User: The target is the sensory rhodopsin transducer from Cytophagales: MMHGKTIWSFSAGRIPLNSHGPEPMFTSHDKISILNMTNRDADIAISIFYEDDREMDVKSIVVKSERLRKIRFNDLINPLPIPLDTPFSFVLVSSVPVIVQFSRVITAQRELAGIVVTPYYHPHE

The starting minibinder has 78 residues: NHSGYSDEELEIIVQLLLDEVLEQVAAIKAAFPDPDLRVRITVFLAGREFTFEAGIMDPNLFEDIRREFEQILEAVKQ

This is the structural model for those sequences.
């Protein structure tokens, strides 16, 4: 049985600017979790789009067969880093069906640590 | 259900969300065991928004998180 989709998008990326507490554990971040339940490697291209007219950026990653991979957008620095506190969207295309989840952790306030967990699948049909 | 996911896919999706939240909350609690620190968990799934807030040192924190995710799964399968 096949689970997942090959095309995913998310329109509300924005890496939090401020962090409070020990690095890296308490660094505010945007993150994706990608589950490959198939028996083949997932070759993944993530296109990053911004509000202004700067060039689109494309990230390439691999998620091995039958693996979960978690990647912070803060850590996707090739070819270019994603600027902090800057709205972005992404389109993720995978060579095999995968399940993608987005999360955001905010540690900017000592009395409140926010966790935003947003699964993204846009039903096309 | 009206989510665009099968019930089996929803079970997988909700389990992945729960695992991520449990991991992040556990890391925050271990690094910053402050009785005044609160966490707010917001889940967007199937066009719906679910929010849960708790103190990081609450004695039932992880049990309450698991219960919230069970309720989310039930809600989105409808």
């Amino acid at each position: 049985m096949m689970h997942g989709k090959t095309i995913w998008s998310f329109s509300a990326g924005r890496i939090p600017l401020n962090s409070h507490g020990p690095e890296p554990m308490f660094t505010s971040h945007d993150k994706i979790s990608i589950l490959n339940m198939t028996n083949r490697d997932a070759d993944i291209a993530i296109s990053i789009f911004y509000e202004d007219d700067r060039e689109m950026d494309v990230k390439s990653i691999v998620v091995k067969s039958e693996r979960l991979r978690k990647i912070r957008f803060n850590d996707l620095i090739n070819p270019l880093p994603i600027p902090l506190d800057t709205p972005f969207s992404f389109v993720l295309v995978s060579s095999v069906p995968v399940i993608v989840q987005f999360s955001r952790v905010i540690t900017a306030q000592r009395e409140l640590a926010g966790i935003v967990v947003t699964p993204y699948y846009h039903p096309h049909e | 259900n009206h989510s665009g996911y099968s019930d089996e896919e929803l079970e997988i999706i909700v389990q992945l969300l729960l695992d991520e939240v449990l991991e992040q909350v556990a890391a925050i609690k271990a690094a910053f065991p402050d009785p005044d620190l609160r966490v707010r968990i917001t889940v967007f799934l199937a066009g719906r928004e679910f929010t849960f807030e708790a103190g990081i040192m609450d004695p039932n924190l992880f049990e309450d998180i698991r219960r919230e995710f069970e309720q989310i799964l039930e809600a989105v399968k409808q």

Where does it sit?

Expert: Its first helix lies across a target sheet, meeting hydrophobic residues as well as Lys31 and Lys70. Its first strand pairs, backbone to backbone, with the target strand from Glu111 to Val117. All structures and changes in binding here are computed, not measured.

User: What does E9M/E20R/I28F do in the first helix?

Expert: It is predicted to be strongly deleterious. Originally, binder Glu9 contacts target His3 and Gly4, Glu20 forms salt bridges with target Lys31 and Lys70, and Ile28 rests on target Phe26. Arginine may repel those lysines, but the variant cannot be placed reliably, so the cause is uncertain.

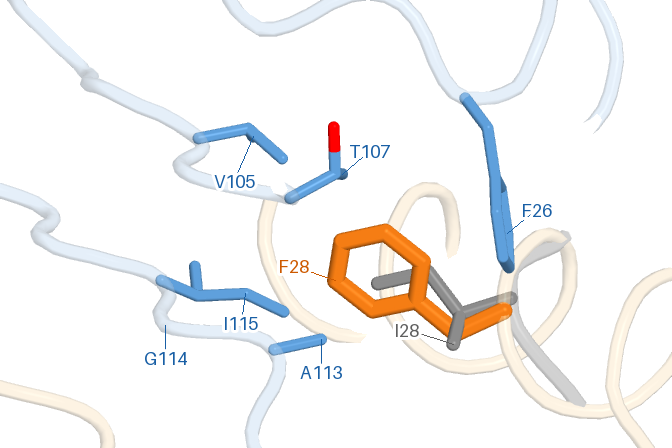
I28F near target Phe26, with the variant laid onto the earlier pose, the old side chain gray, the new one orange and target residues blue. These views use one predicted model apiece and draw its polar contacts as dashes; only those that persist from model to model count as bonds in the text.

User: And Y5W/L16E/Q24E?

Expert: This variant is predicted to be deleterious. Binder loop residue 5 trades target Tyr121 for Trp8. In the helix, Glu24 gains bonds to target His29 and Lys31, while Glu16 loses target Gln101 and puts a charge against target Leu35. Burying that charge may outweigh the gains.

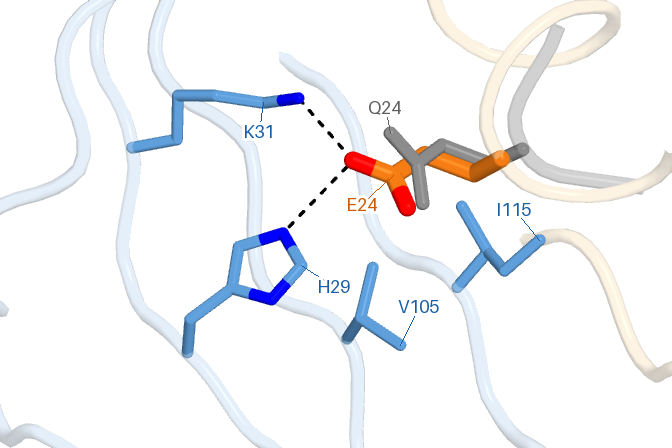
Q24E beside target His29, Lys31 and Val105.

User: What about L17Q/F44I?

Expert: The pair is predicted to be beneficial and becomes the running best. In the helix, Gln17 keeps leucine's contacts with target Gln101 and Val117 but leaves Pro119. In the strand, Ile44 retains the backbone bond to target Val117 and the packing against Thr118. These contacts do not explain the gain.

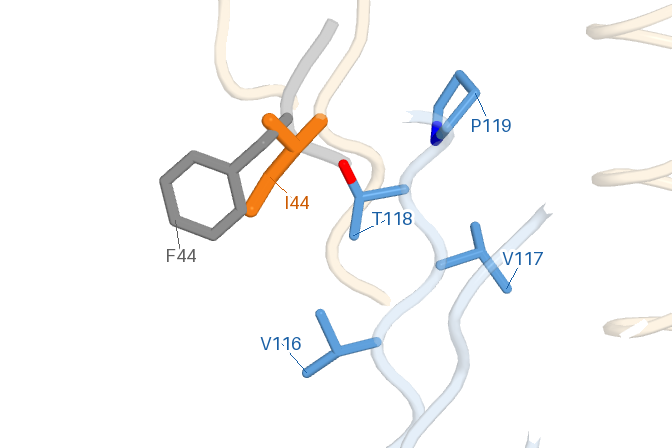
F44I alongside target Val117 and Thr118.

User: How does F32K/T42V compare with that?

Expert: It is predicted to be neutral, so the running best stays. Binder loop residue 32 gives up most of its packing against target Gly21, Pro22 and Phe26, and strand residue 42 loses its backbone bonds to target Ile115 and Val117. Why this costs so little is unclear.

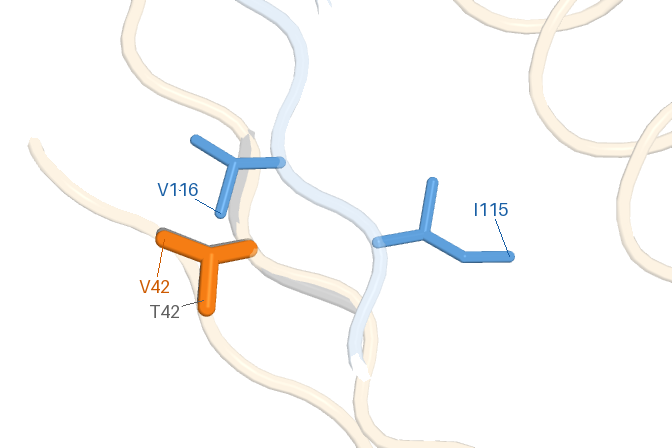
T42V next to target Ile115 and Val116.

User: What happens with I13L/E20D in the helix?

Expert: The predicted effect is deleterious. Leu13 adds target Ile99 to its Pro119 contact. Asp20 keeps the lysine salt bridges and bonds to target Ser103, but its shorter side chain no longer reaches Val117. Binder Glu9 also loses its bonds to target Gly4 and Lys5, which may contribute.

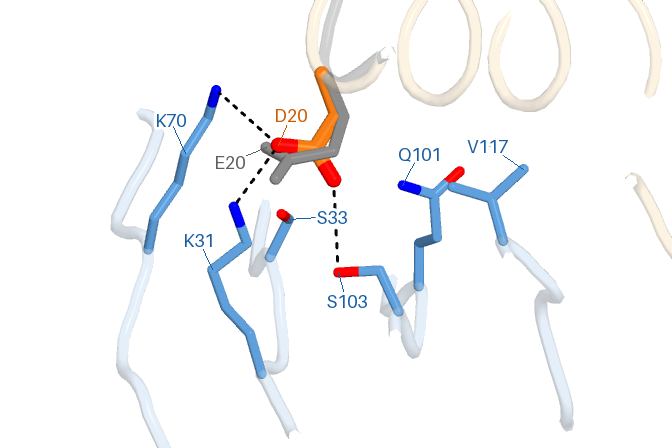
E20D among target Lys31, Lys70, Ser103 and Val117.

User: And I41Q/A54V/Q71K?

Expert: These edits are predicted to be neutral and are not kept. Strand residue 41, which only grazes target Ile115 as isoleucine, bonds to the backbone of target Gly114 as glutamine. Binder positions 54 and 71, in the second strand and helix, make no lasting target contact either way.

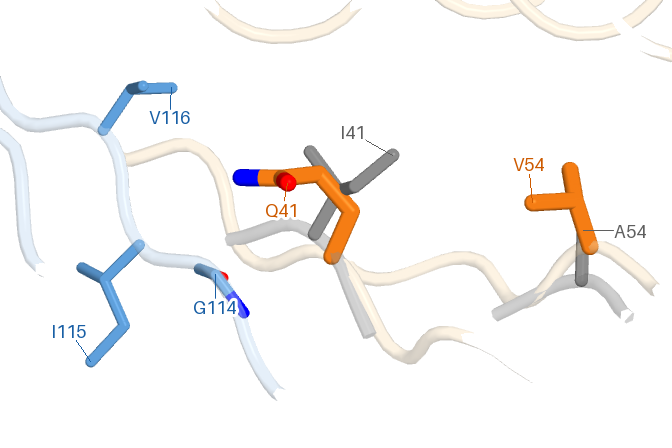
I41Q and A54V, with target Gly114, Ile115 and Val116.

User: What does Q17L/F32I do?

Expert: It is predicted to be deleterious. Leu17 touches more of the target, adding Thr118 and Pro119, but Ile32 loses target Phe26 and binder Glu9 loses its salt bridge to target Lys5. Extra contacts at one position need not improve the whole.

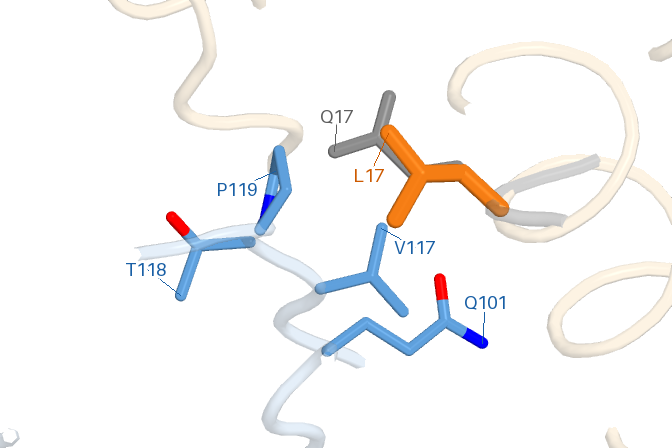
Q17L near target Gln101, Val117, Thr118 and Pro119.

User: How about A27G/F32Y/I44F?

Expert: The prediction is neutral, leaving the running best unchanged. Helix residue 27 loses a faint contact with target Phe26, while Tyr32 still meets that ring. Phe44 keeps its backbone bond and adds target Val116. Strand pairing uses the main chain, which may explain why either side chain fits at 44.

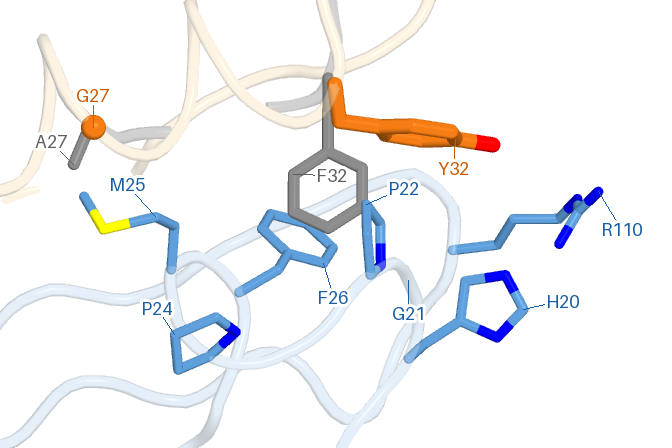
F32Y and A27G by the target loop carrying Pro22, Met25 and Phe26.

User: And Q17V/V25Y, both in the first helix?

Expert: Together they are predicted to be deleterious. Val17 loses target Val117 and only brushes Gln101, and residue 25 loses its light touch on target Ile115. Binder Leu37 and Arg40 also shed contacts with the target strand. Short, branched valine may fill its site poorly, though the bulky tyrosine could also be responsible.

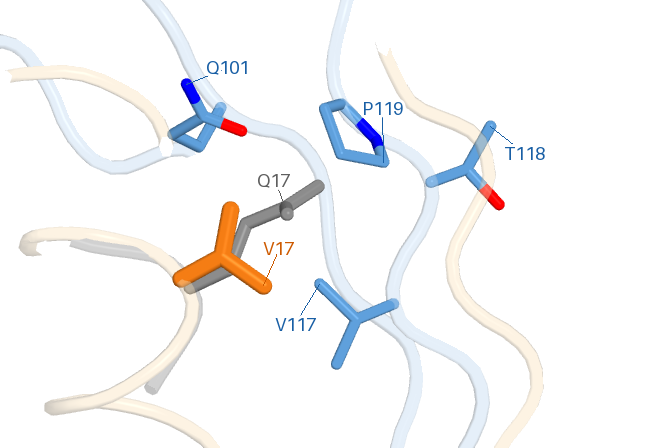
Q17V facing target Gln101 and Val117.

User: What of Q17M/A27E/F32Y?

Expert: This combination is predicted to be neutral and is set aside. Met17 holds target Gln101 and Val117 and reaches Pro119, suggesting that a long, flexible side chain can stand in for glutamine. Glu27 skims target Met25, and Tyr32 keeps target Phe26.

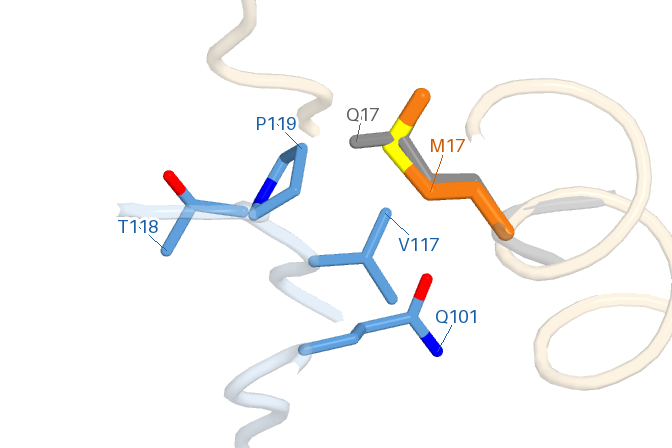
Q17M with target Gln101, Val117 and Pro119.

User: What follows from E9K/A31Q?

Expert: A strongly deleterious effect is predicted. Helix residue 9 abandons target His3, Gly4 and Lys5 for Tyr121. Reversing its charge plausibly turns attraction to Lys5 into repulsion. At the helix's other end, Gln31 gains a contact with target Met25 without rescuing the variant.

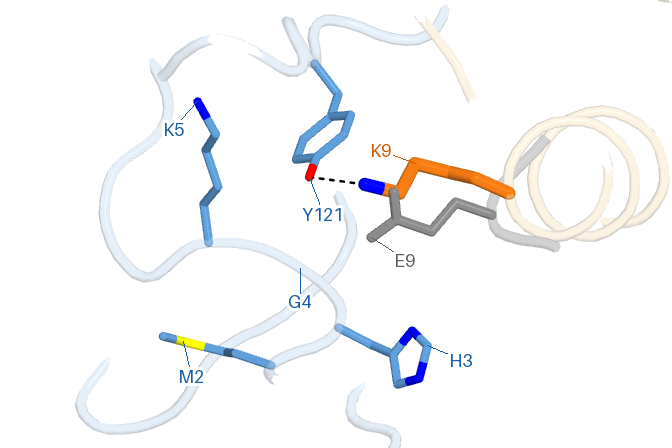
E9K with target His3, Gly4, Lys5 and Tyr121.

User: And E8H/E20S/R38F?

Expert: That set is predicted to be deleterious. His8 still lies against target His3, and Phe38 preserves the backbone bonds to target Glu111 and Ala113. The clearest change is at binder position 20, where serine exchanges the salt bridges and target Val117 for a hydrogen bond to target Gln101.

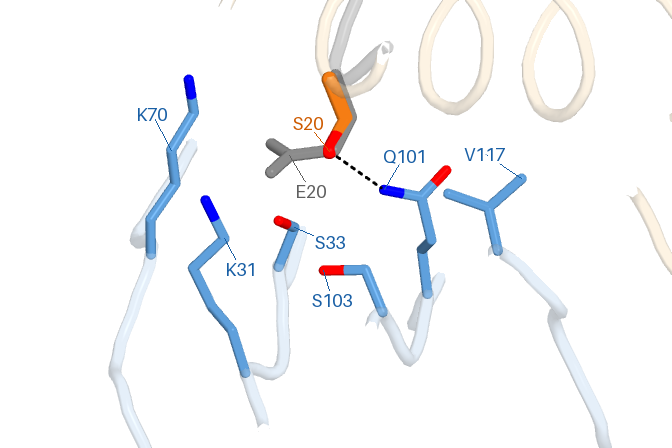
E20S amid target Lys31, Lys70 and Gln101.

User: How does E9H/R40I fare?

Expert: It is predicted to be deleterious. Ile40 maintains arginine's strand pairing and its packing against target Leu112. His9, however, moves from the target's N-terminal residues to Ile99, so losing binder Glu9 is again the likelier cause.

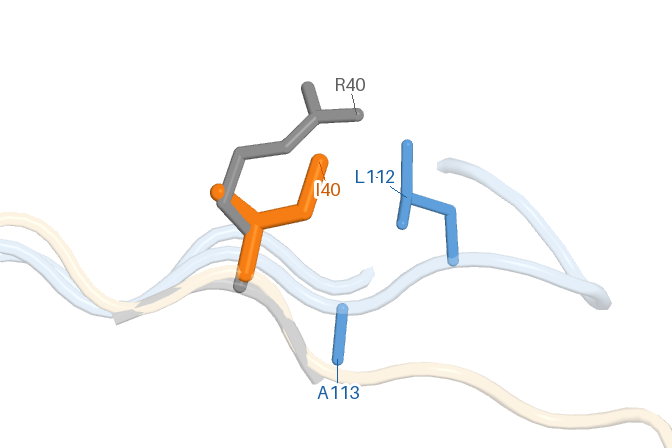
R40I beside target Leu112 and Ala113.

User: What about E20T/L37H/I44M?

Expert: The variant is predicted to be neutral and is not carried forward. Thr20, like serine, swaps the salt bridges for a bond to target Gln101, so those bridges appear dispensable in some settings. Loop residue 37 leaves target Glu111 and Leu112, and Met44 shifts its backbone bond from target Val117 to Val116.

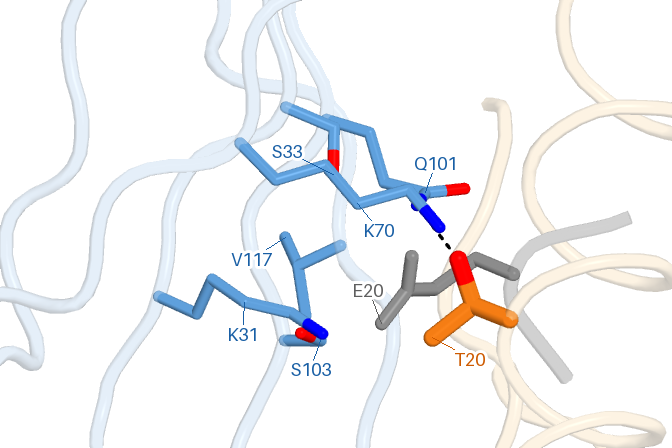
E20T near target Lys31, Lys70 and Gln101.

User: And E8L/A27I/F32E?

Expert: These edits are predicted to be beneficial and join the running best. Residue 8 moves from target His3 to Met1, and Glu32 lets go of the target loop. Ile27 now packs against target Met25, as does binder Ala31. This hydrophobic contact may drive the gain, though no variant isolates it.

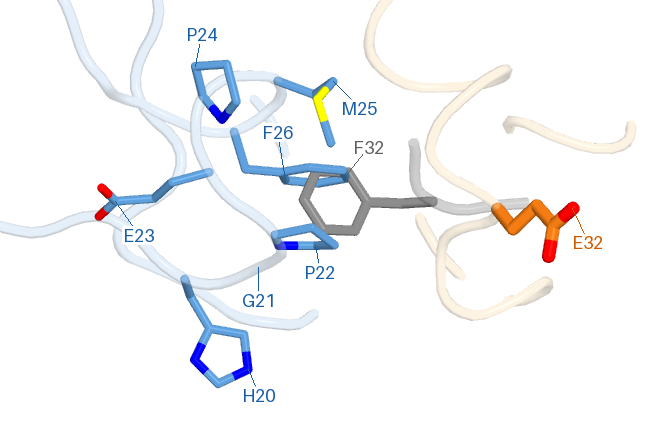
F32E by target Gly21, Pro22, Met25 and Phe26.

User: What does L8E/I41Q/K77Q do from there?

Expert: It is predicted to be beneficial, giving a new running best. Glu8 returns to target His3, Gln41 bonds to the backbone of target Gly114, and binder Thr42 gains packing against target Ile115. Residue 77, in the second helix, stays off the interface. I41Q also appears in an earlier neutral variant, so its bond alone may not explain the gain.

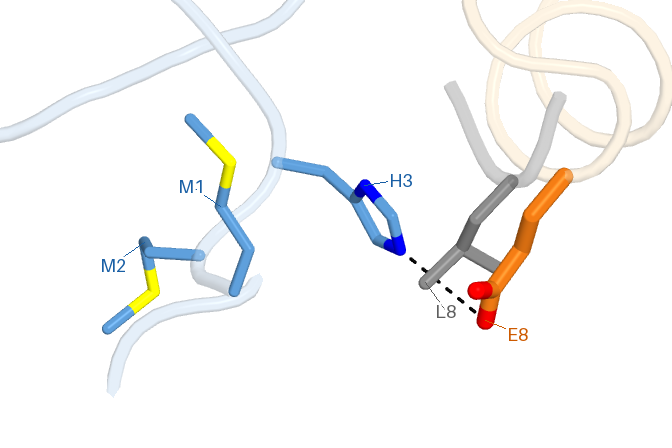
L8E next to target Met1, Met2 and His3.

User: And D34Q/L37F/V39Y?

Expert: The predicted outcome is deleterious. In the binder loop, Gln34 loses target Arg110, while Phe37 adds target Phe26 and Leu112. Tyr39 in the strand also presses on Leu112, and binder Asp36 forms a salt bridge with Arg110. Binder Ala31 loses target Met25, however, so the larger rings may displace the helix end.

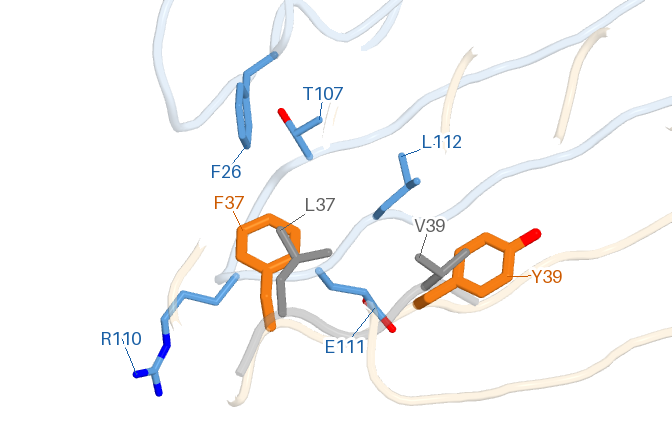
L37F and V39Y with target Phe26, Arg110, Glu111 and Leu112.

User: Which design is best overall?

Expert: It carries L17Q/A27I/F32E/I41Q/F44I/K77Q: NHSGYSDEELEIIVQLQLDEVLEQVAIIKAAEPDPDLRVRQTVILAGREFTFEAGIMDPNLFEDIRREFEQILEAVQQ

Together these edits are predicted to be strongly beneficial relative to the start. In its confidently modelled interface, binder Gln17 hydrogen-bonds to target Gln101 and Thr118. The strand pairing lies one residue over from the starting register, on target Arg110, Leu112, Gly114, Val116 and Thr118.

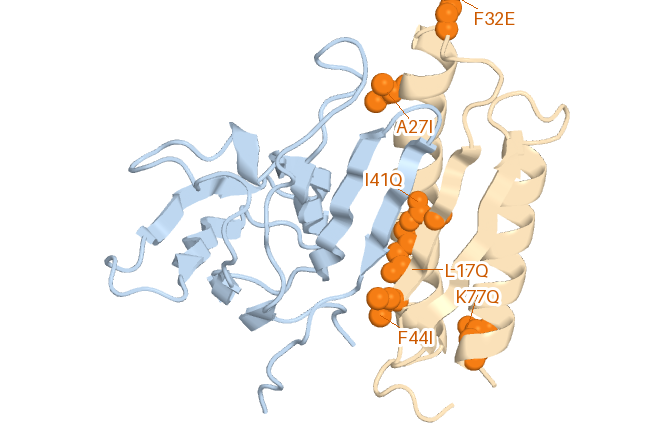
The final complex, with the target pale blue, the binder pale orange and side chains that differ from the start as orange spheres.

User: So what does this target want from a binder?

Expert: The predictions favor a strand that pairs through binder positions 38, 40, 42 and 44, with Gln41 adding a bond to the target backbone. Beside it, they favor a helix with hydrophobic Ile12 and Leu16 over target Leu35, Met37 and Ile99, a long side chain such as glutamine at 17, and Ile27, Ile28 and Ala31 against target Met25 and Phe26. Glutamate suits position 9, near the target's N-terminus, and positions 20 and 23, near its sheet lysines, although one variant tolerates Thr20. Position 32 needs no aromatic ring.

They disfavor variants that replace Glu9, put arginine at 20, place a charge at 16, shorten 17 to valine or crowd 37 and 39 with rings. Each of these comes with other edits, so the individual warnings remain inferences.